A binder for this PRC-barrel domain-containing protein from Gammaproteobacteria faced a mixed chemical problem. Across the strands and loops of the site, hydrophobic side chains lay beside charged ones and backbone groups, and covering the former risked stripping water from the latter. The binding effects and contacts described here came from structure-based predictions, not from measurements.

Target sequence: MLKHIEDTLNKSCLIGLTYYAVQGDELKQNILAGRVVKVDNEIGITVELTTNDKNTGAHFILPTDLSCWFNAPKGEFHTSQKGVKIINPDYLVTWDIFQTKEQTAKEQGKGAITKSSPEDSEQQWWQWRPRTQPPNVG

The starting design, a helical minibinder of 69 residues: NSPREKRIIEFAREELKKYVGDPKFIEFLVEEMVNAIFWLLAKIYDEPDPEKRERLFKKFLETILEGLQ

The two are predicted to dock like this:
């Protein structure tokens, strides 16, 4: 049982990111794998990703909420990057990431602060929510 | 991005000028920061204490740079 973010240091994890549209439709999933190399209550939990080449040793930063960390079953797990896998990770970590564009538009009403730029209205804001249900792995 | 998201990205761009001279590398780092975790960048931007905000930004930048080695 993880009680403090320091307990994640040196642990390996499979990270599941599921993205949702403003309407609630699932847009995509991204599966990452790596090992926790740094923890900081102000920055987050830094994972050095297992990748094949593009941004070698890329760091990915997770929020510090541990409620979405679950013990992983033994096995081989594949990431979204072809040819990249993790064997017997310590944990499965799952986050749901929600588009908030429609909510932002509604909060500002009838565009009282519309900058008149179409590009400004096309931008997205992503909200991360921990998935606290144990993952179903088969 | 919303107007707020654009302000946060511009904040990051301006802060990076303190550490990086190459504009192309600045834009690359901005993209890396946004892709790594935008909510953290937003929290740093919202920090009211300018000294703490600068310290947190530097920590964030160092974390990103360590991943590029």
């Amino acid at each position: 049982m993880l009680k403090h973010i320091e307990d994640t240091l040196n642990k390996s994890c499979l990270i599941g990111l599921t993205y949702y549209a403003v309407q609630g439709d699932e847009l995509k999933q991204n599966i990452l794998a790596g090992r926790v190399v740094k923890v900081d209550n102000e920055i987050g939990i830094t994972v050095e990703l297992t990748t094949n080449d593009k941004n070698t040793g890329a760091h990915f930063i997770l929020p510090t909420d541990l409620s979405c960390w679950f013990n992983a079953p033994k096995g081989e797990f594949h990431t979204s990057q072809k040819g990249v896998k993790i064997i017997n990770p310590d944990y499965l970590v799952t986050w749901d990431i929600f588009q908030t564009k429609e909510q932002t538009a509604k909060e500002q009403g009838k565009g009282a602060i519309t900058k008149s730029s179409p590009e400004d209205s096309e931008q997205q804001w992503w909200q991360w929510r921990p998935r606290t249900q144990p993952p179903n792995v088969g | 991005n919303s107007p707020r998201e654009k302000r946060i990205i511009e904040f990051a761009r301006e802060e990076l000028k303190k550490y990086v001279g190459d504009p192309k590398f600045i834009e690359f780092l901005v993209e890396e920061m946004v892709n790594a975790i935008f909510w953290l960048l937003a929290k740093i931007y919202d920090e009211p204490d300018p000294e703490k905000r600068e310290r947190l930004f530097k920590k964030f930048l160092e974390t990103i740079l360590e991943g590029l080695q």

## Design 1: E5D and T63I

In the starting binder, E5 in helix 1 lay against target Q124. T63 in helix 4 touched target T46 and I61 and made a backbone hydrogen bond to H59. In a word, the prediction for E5D with T63I was better, and this became the working design.

D5 only grazed target W125. I63 kept the threonine's contacts and added side-chain packing with target K38, I43 and H59. Replacing a hydroxyl with more hydrocarbon plausibly suited this patch, though the substitutions were not tested separately.

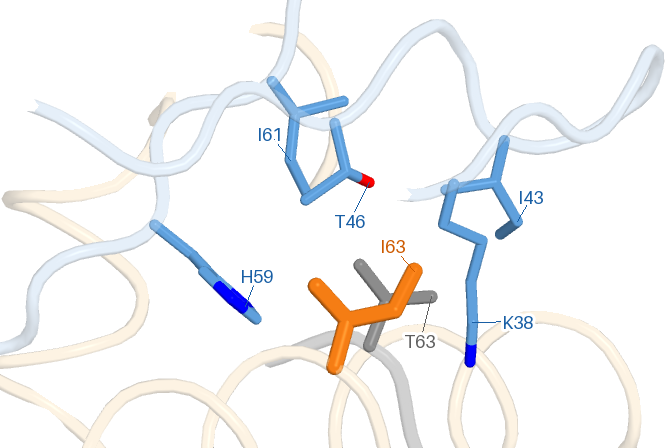
Binder T63I beside target K38, I43, T46, H59 and I61, with the old side chain gray, the new one orange and target residues blue. In every panel, a dashed line is a polar contact in that particular model; the description keeps to bonds found in a majority of the models.

## Design 2: E32W

Binder E32, in helix 2, hydrogen-bonded to the backbone of target G57. Predicted engagement of the target waned with E32W, and the substitution was dropped.

The tryptophan found no lasting partner. Binder W39 gained contact with target L62, while binder I37 lost target W128. A polar contact had apparently been given up for a ring with nowhere to settle.

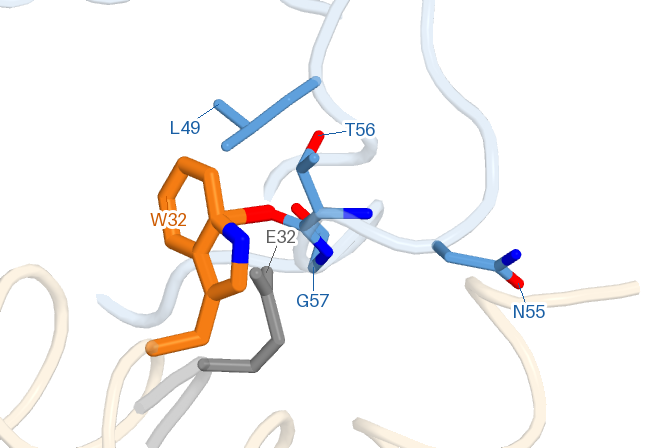
E32W near target L49, N55, T56 and G57, with the old binder laid onto the new pose.

## Design 3: F60M

Binder F60, in helix 4, rested on target I61. Once F60M was introduced, the binder was predicted to be tighter, and it became the working design.

Methionine itself only brushed target I43. However, binder A36 now met target F60, and binder W39 both touched target I61 and hydrogen-bonded to its backbone, although binder I37 lost target W128. A flexible chain in place of a rigid ring may have let neighboring residues seat more closely.

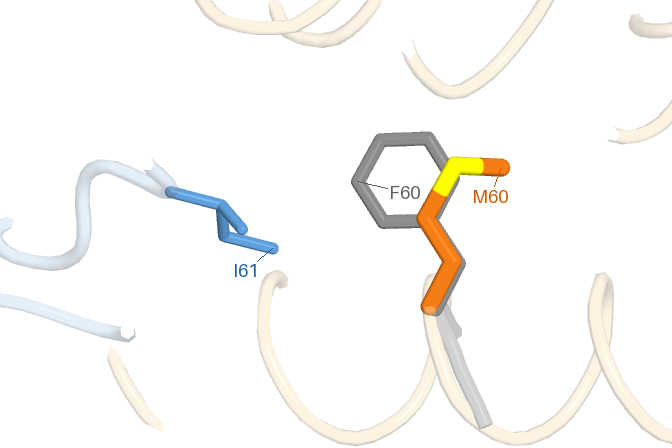
Binder F60M beside target I61.

## Design 4: W39T and D46K

Both positions lay in helix 3. Besides its backbone bond to target I61, binder W39 contacted target I61, L62, P63 and W128; binder D46 had no steady partner. The short verdict on W39T with D46K was far worse predicted binding, and both were discarded.

The complex could not be modelled with confidence. Losing the broad indole ring was the likelier cause, but the charge reversal could have contributed.

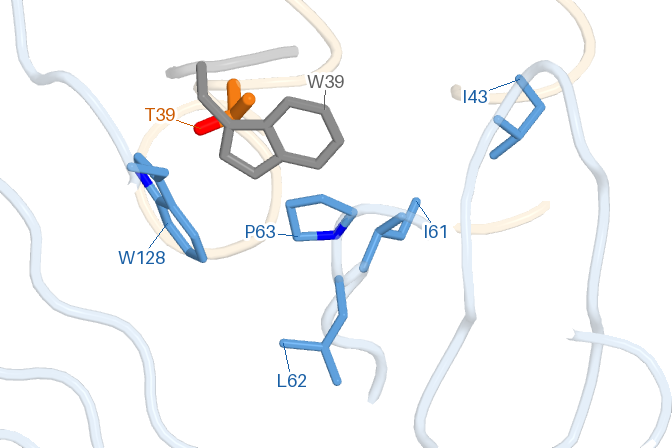
Binder W39T with target I43, I61, L62, P63 and W128.

## Design 5: R4Q and D46F

In the working design, R4 in helix 1 lay against target Q123, and D46 remained unpartnered. Modelled engagement weakened with R4Q and D46F, so neither was kept.

Q4 merely skimmed target W125, and F46 target W126, while binder I63 lost its packing with target H59. The new ring apparently buried too little to help, though the loss could not be assigned to either substitution.

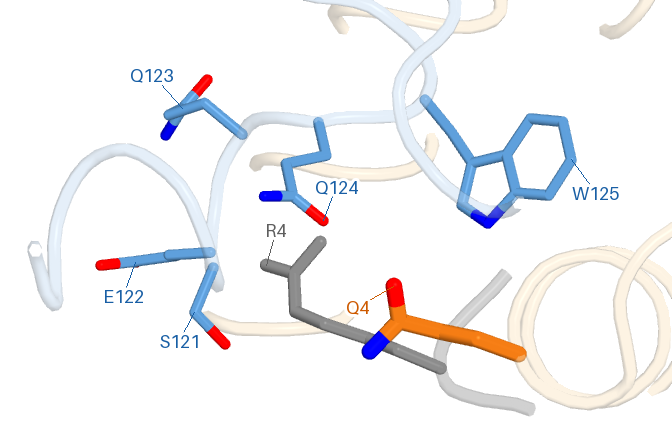
Binder R4Q near target S121, E122, Q123, Q124 and W125.

## Design 6: N1S and D5E

The binder's terminal N1 lightly touched target E102, and D5 did the same with target Q124 and W125. With N1S and D5E in place, the binder was expected to hold more tightly, and both entered the working design.

S1 had no regular contact, and the restored E5 only grazed target W125, so the contacts did not explain the gain. The reversal did suggest that T63I had driven the first improvement.

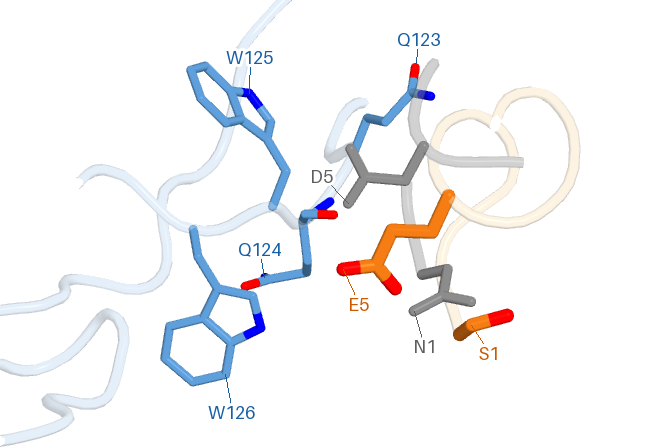
Binder D5E and N1S with target Q123, Q124, W125 and W126.

## Design 7: E32R and W39F

Binder E32 bonded to the backbone of target G57, and W39 to that of target I61 while covering I61, L62, P63 and W128. Put briefly, E32R with W39F was predicted to be far worse and was set aside.

R32 just reached target N55. F39 kept the ring contacts but, lacking the indole NH, lost the hydrogen bond. Binder A42 gained target W125, while binder L40 and L56 lost target I61 and I43, respectively. Aromatic bulk alone may not have sufficed at 39, but position 32 had also lost its bond.

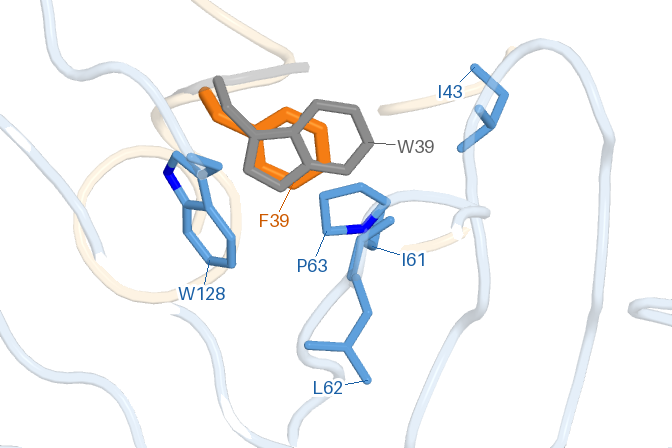
Binder W39F with target I43, I61, L62, P63 and W128.

## Design 8: E51K

Binder E51, in helix 4, had no regular contact with the target. Predicted engagement persisted essentially unchanged with E51K, and the working design stood.

Lysine found no partner either, so this position probably lay too far away for its charge to matter.

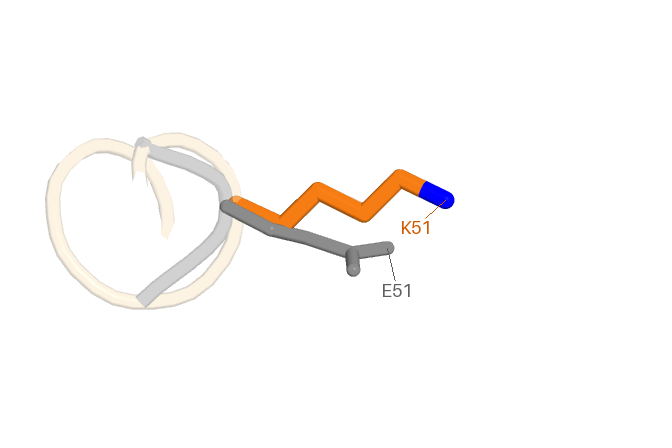
Binder E51K, with no target residue close enough to draw.

## Design 9: K43R and G67S

Binder K43, in helix 3, grazed target E42. Binder G67, in helix 4, made backbone hydrogen bonds with target A58 and H59. Once K43R and G67S were introduced, the binder was predicted to be much weaker, and the pair was rejected.

No reliable binding arrangement emerged. Glycine allows backbones to approach closely, so even serine might have crowded this spot, although arginine could not be cleared of blame.

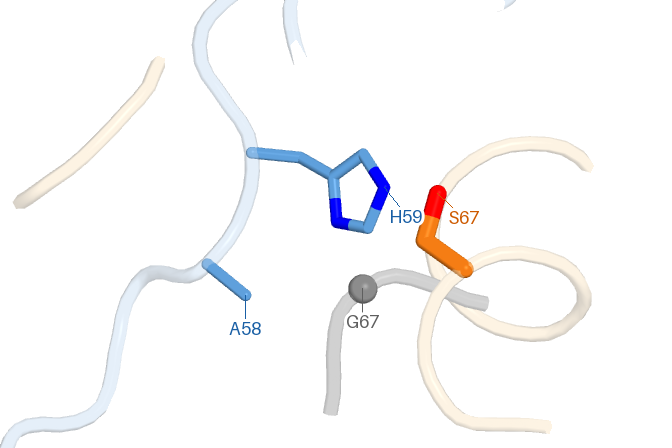
Binder G67S beside target A58 and H59.

## Design 10: E10A and K17R

Neither E10 nor K17, both in the binder's helix 1, held on to the target. The one-word prediction for E10A with K17R was neutral, and the pair was not adopted.

The new side chains also stayed clear of the target, consistent with positions outside the interface.

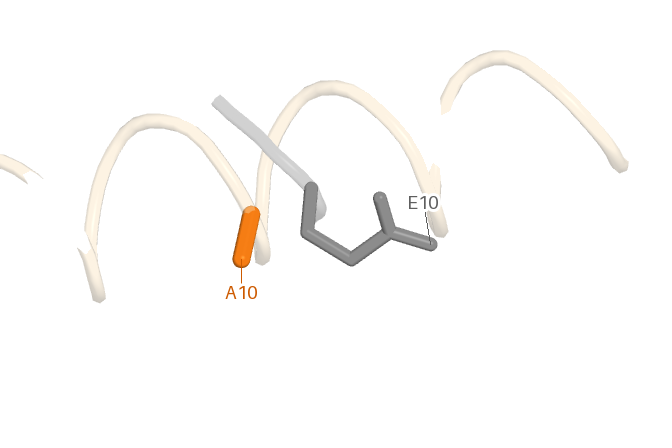
Binder E10A, with no target residue near enough to be shown.

## Design 11: R7E

Binder R7, in helix 1, had no persistent target partner. Computed engagement declined with R7E, which was not retained.

Glutamate made no lasting contact either, leaving no direct explanation. Longer-range repulsion from the target's acidic stretch around E119 and D120 was one possibility.

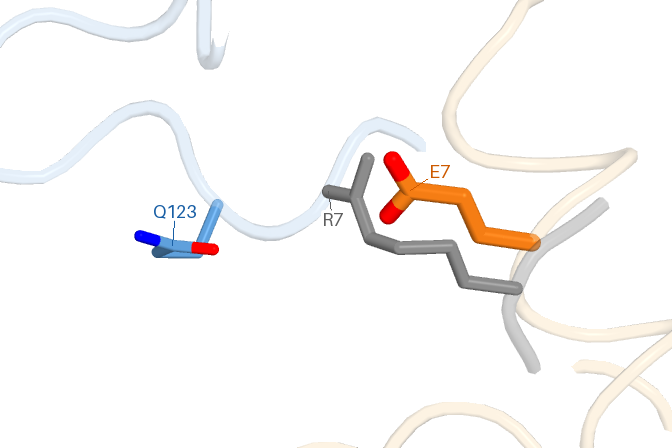
Binder R7E near target Q123.

## Design 12: K59D and I63V

In helix 4, binder K59 formed salt bridges with target D40 and E42 and touched I43. Binder I63 contacted target K38, I43, T46, H59 and I61. With K59D and I63V introduced, the modelled binder was weaker, and the working design stayed.

D59 kept target I43 but lost the bridges, while V63 no longer reached target K38 or I43. Binder K43 and K52 picked up target E42, and binder L68 met target G57, evidently without making up the deficit. Both the acid facing acids and the shorter hydrophobic chain were plausible costs.

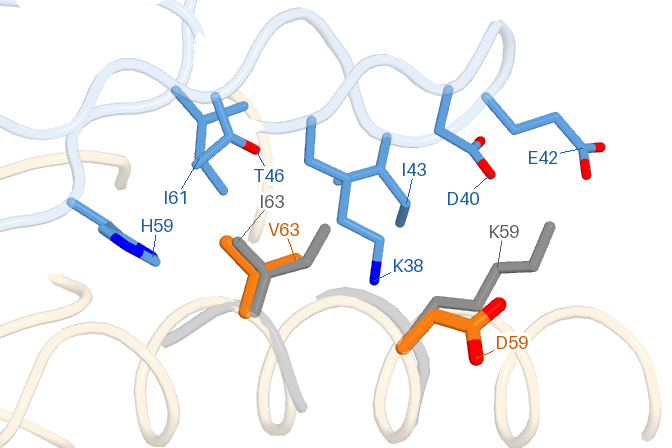
Binder I63V and K59D with target K38, D40, E42, I43, T46, H59 and I61.

## Design 13: F28Y and I37R

Binder F28, in helix 2, brushed target N55, and I37, in the loop before helix 3, leaned on target I61. Summed up, F28Y with I37R was worse in prediction, and neither went forward.

Y28 hydrogen-bonded to the backbone of target N55, and R37 to that of target H59 while still touching I61. These additions did not account for the decline; confining a bulky charged group near the strand may have cost more than they returned.

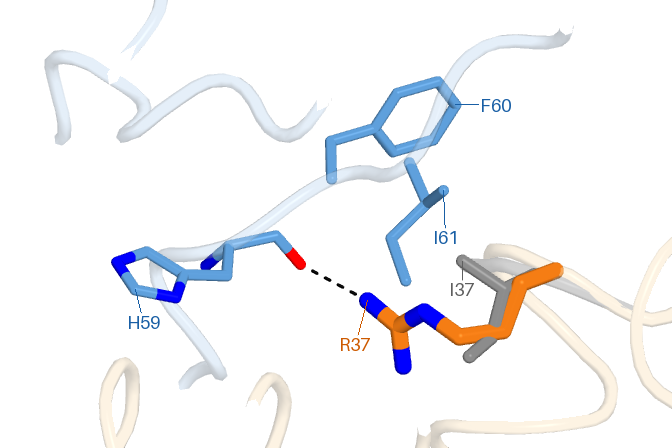
Binder I37R beside target H59, F60 and I61.

## Design 14: F28Y and R55L

Binder F28 lightly touched target N55, while R55 in helix 4 formed a salt bridge with target E42. Predicted engagement fell sharply with F28Y and R55L, and both were dropped.

Neither new residue held a contact. Binder K43 and K52 engaged target E42, but binder K59 lost its bridge to it, and binder E32 lost target G57. Disruption around the acid was a plausible cause, though F28Y could have shared responsibility.

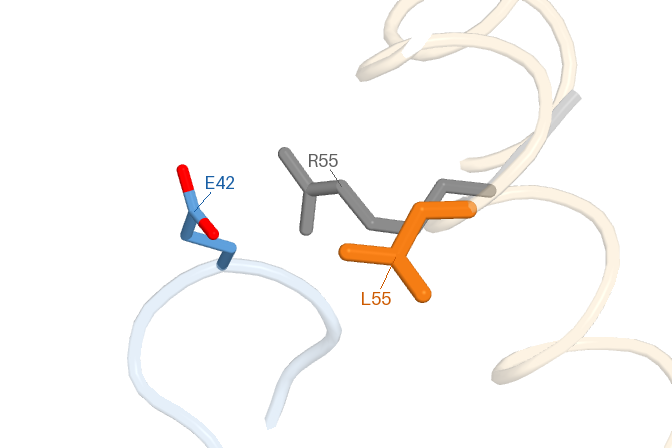
Binder R55L beside target E42.

## Design 15: K17R and I37G

Binder K17 had no target partner, and I37 lay against target I61. Once K17R and I37G were introduced, the binder was predicted to be much tighter, and it became the working design.

Neither new residue made a steady contact. Instead, binder A36 formed a backbone-to-backbone hydrogen bond with target I61, binder M60 settled against I61, and binder E5 bonded to target W126. The binder's A36 lost target F60, and its E32 and G67 lost their bonds to target G57 and A58, respectively.

Glycine probably gave the loop room or freedom to meet the strand directly. K17R had appeared in an earlier neutral pair, which pointed toward I37G without isolating it.

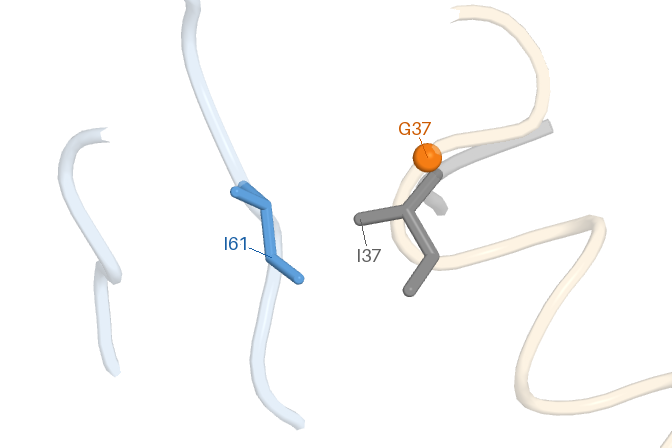
Binder I37G beside target I61.

## Design 16: L40Y and R55Y

Binder L40, in helix 3, contacted target I43 and I61, and R55 bridged to target E42. In short, L40Y with R55Y was computed to be far worse and was discarded.

Y40 kept only target I43, and Y55 scarcely reached E42. Binder K59 lost its bridges to target D40 and E42, although binder K52 gained one to E42. The rings may have fitted poorly and disturbed the nearby charge pairs.

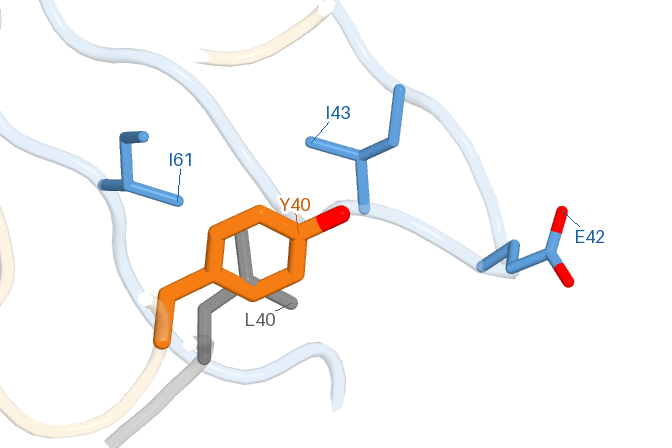
Binder L40Y with target E42, I43 and I61.

## Design 17: R55Q and L68I

Binder R55 paired with target E42, and L68, at the end of helix 4, skimmed target T56. Expected engagement held about level with R55Q and L68I, leaving the working design in place.

Q55 had no steady partner, and I68 grazed target G57. Binder K43 and K52 took up target E42, and this time binder K59 kept its bridges. R55 therefore seemed replaceable when that lysine stayed engaged.

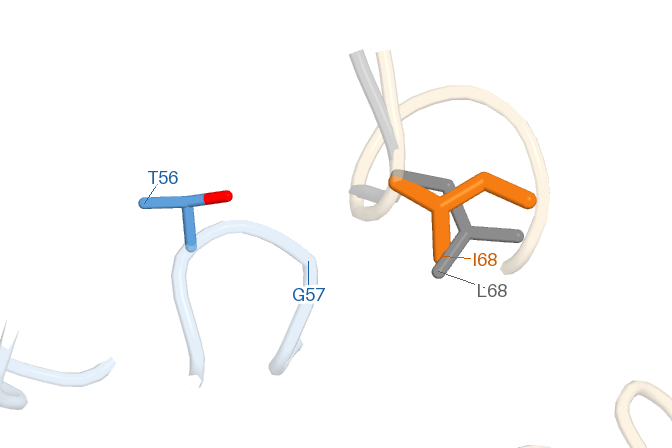
Binder L68I near target T56 and G57.

## Design 18: R4Q and E5M

Binder R4 now rested on target W125, and E5 hydrogen-bonded to target W126. With R4Q and E5M introduced, the binder was predicted to be neither tighter nor weaker, and neither was adopted.

Q4 only brushed target Q123, and M5 had no lasting contact. These helix 1 interactions apparently contributed little.

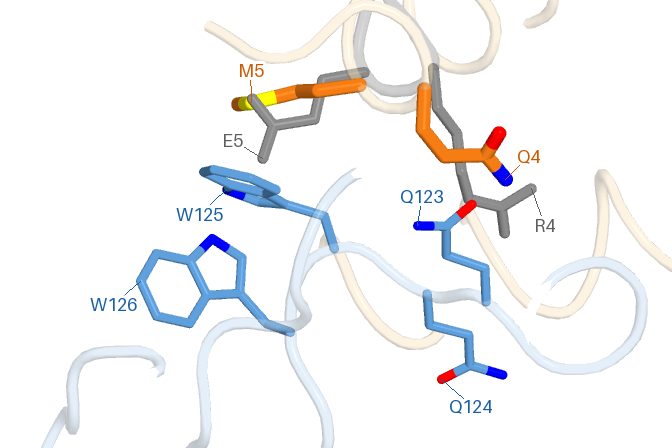
Binder R4Q and E5M with target Q123, Q124, W125 and W126.

## Design 19: R7K

Binder R7 still lacked a regular target contact. In a word, R7K was predicted to be neutral, and arginine stayed.

K7 grazed target E119, and binder K43 gained a bond to the backbone of target E42. Tolerance of lysine but not glutamate fitted a preference for positive charge here.

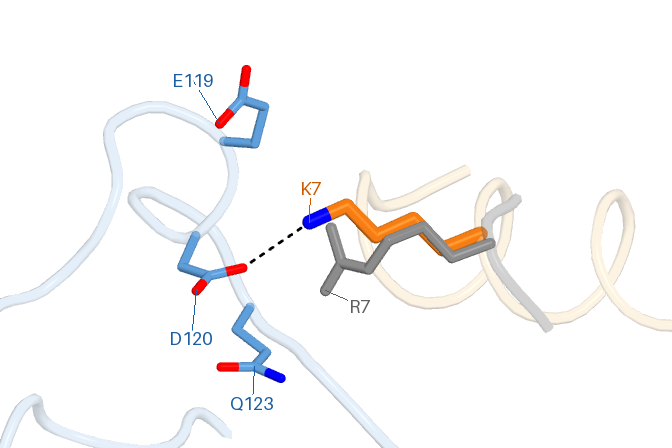
Binder R7K near target E119, D120 and Q123.

## The final design and the target's preferences

Design 15 was the best overall, carrying N1S, K17R, I37G, F60M and T63I. Its interface was modelled with confidence, and its predicted binding was far better than the starting design's.

Final sequence: SSPREKRIIEFAREELRKYVGDPKFIEFLVEEMVNAGFWLLAKIYDEPDPEKRERLFKKMLEIILEGLQ

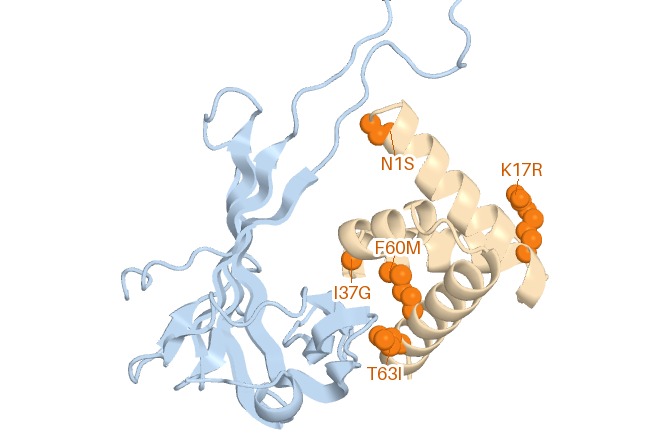
The final complex, with the target pale blue, the binder pale orange and side chains differing from the start shown as orange spheres.

The predictions favored an interface centered on target I61. Binder A36 and W39 bonded to its backbone, with the tryptophan also covering target L62, P63 and W128. Aliphatic or flexible hydrophobic side chains at binder L40, M60 and I63 surrounded target I61, with L40 and I63 also reaching I43. The best design had glycine at binder 37, which probably let the backbones meet.

At the charged edge, the predictions favored binder K59 facing target D40 and E42, supported by a polar or basic residue at 55; binder E66 also paired with target K38. Binder position 7 did better with a basic side chain, whereas positions 4, 5, 10, 17 and 51 tolerated change in at least one design.

The predictions argued against tryptophan at binder 32, glutamate at 7 and methionine's bulkier predecessor, phenylalanine, at 60. On less direct evidence from paired substitutions, they also discouraged replacing binder W39, enlarging positions 37, 40 or 67, shortening I63, and placing an acid at 59.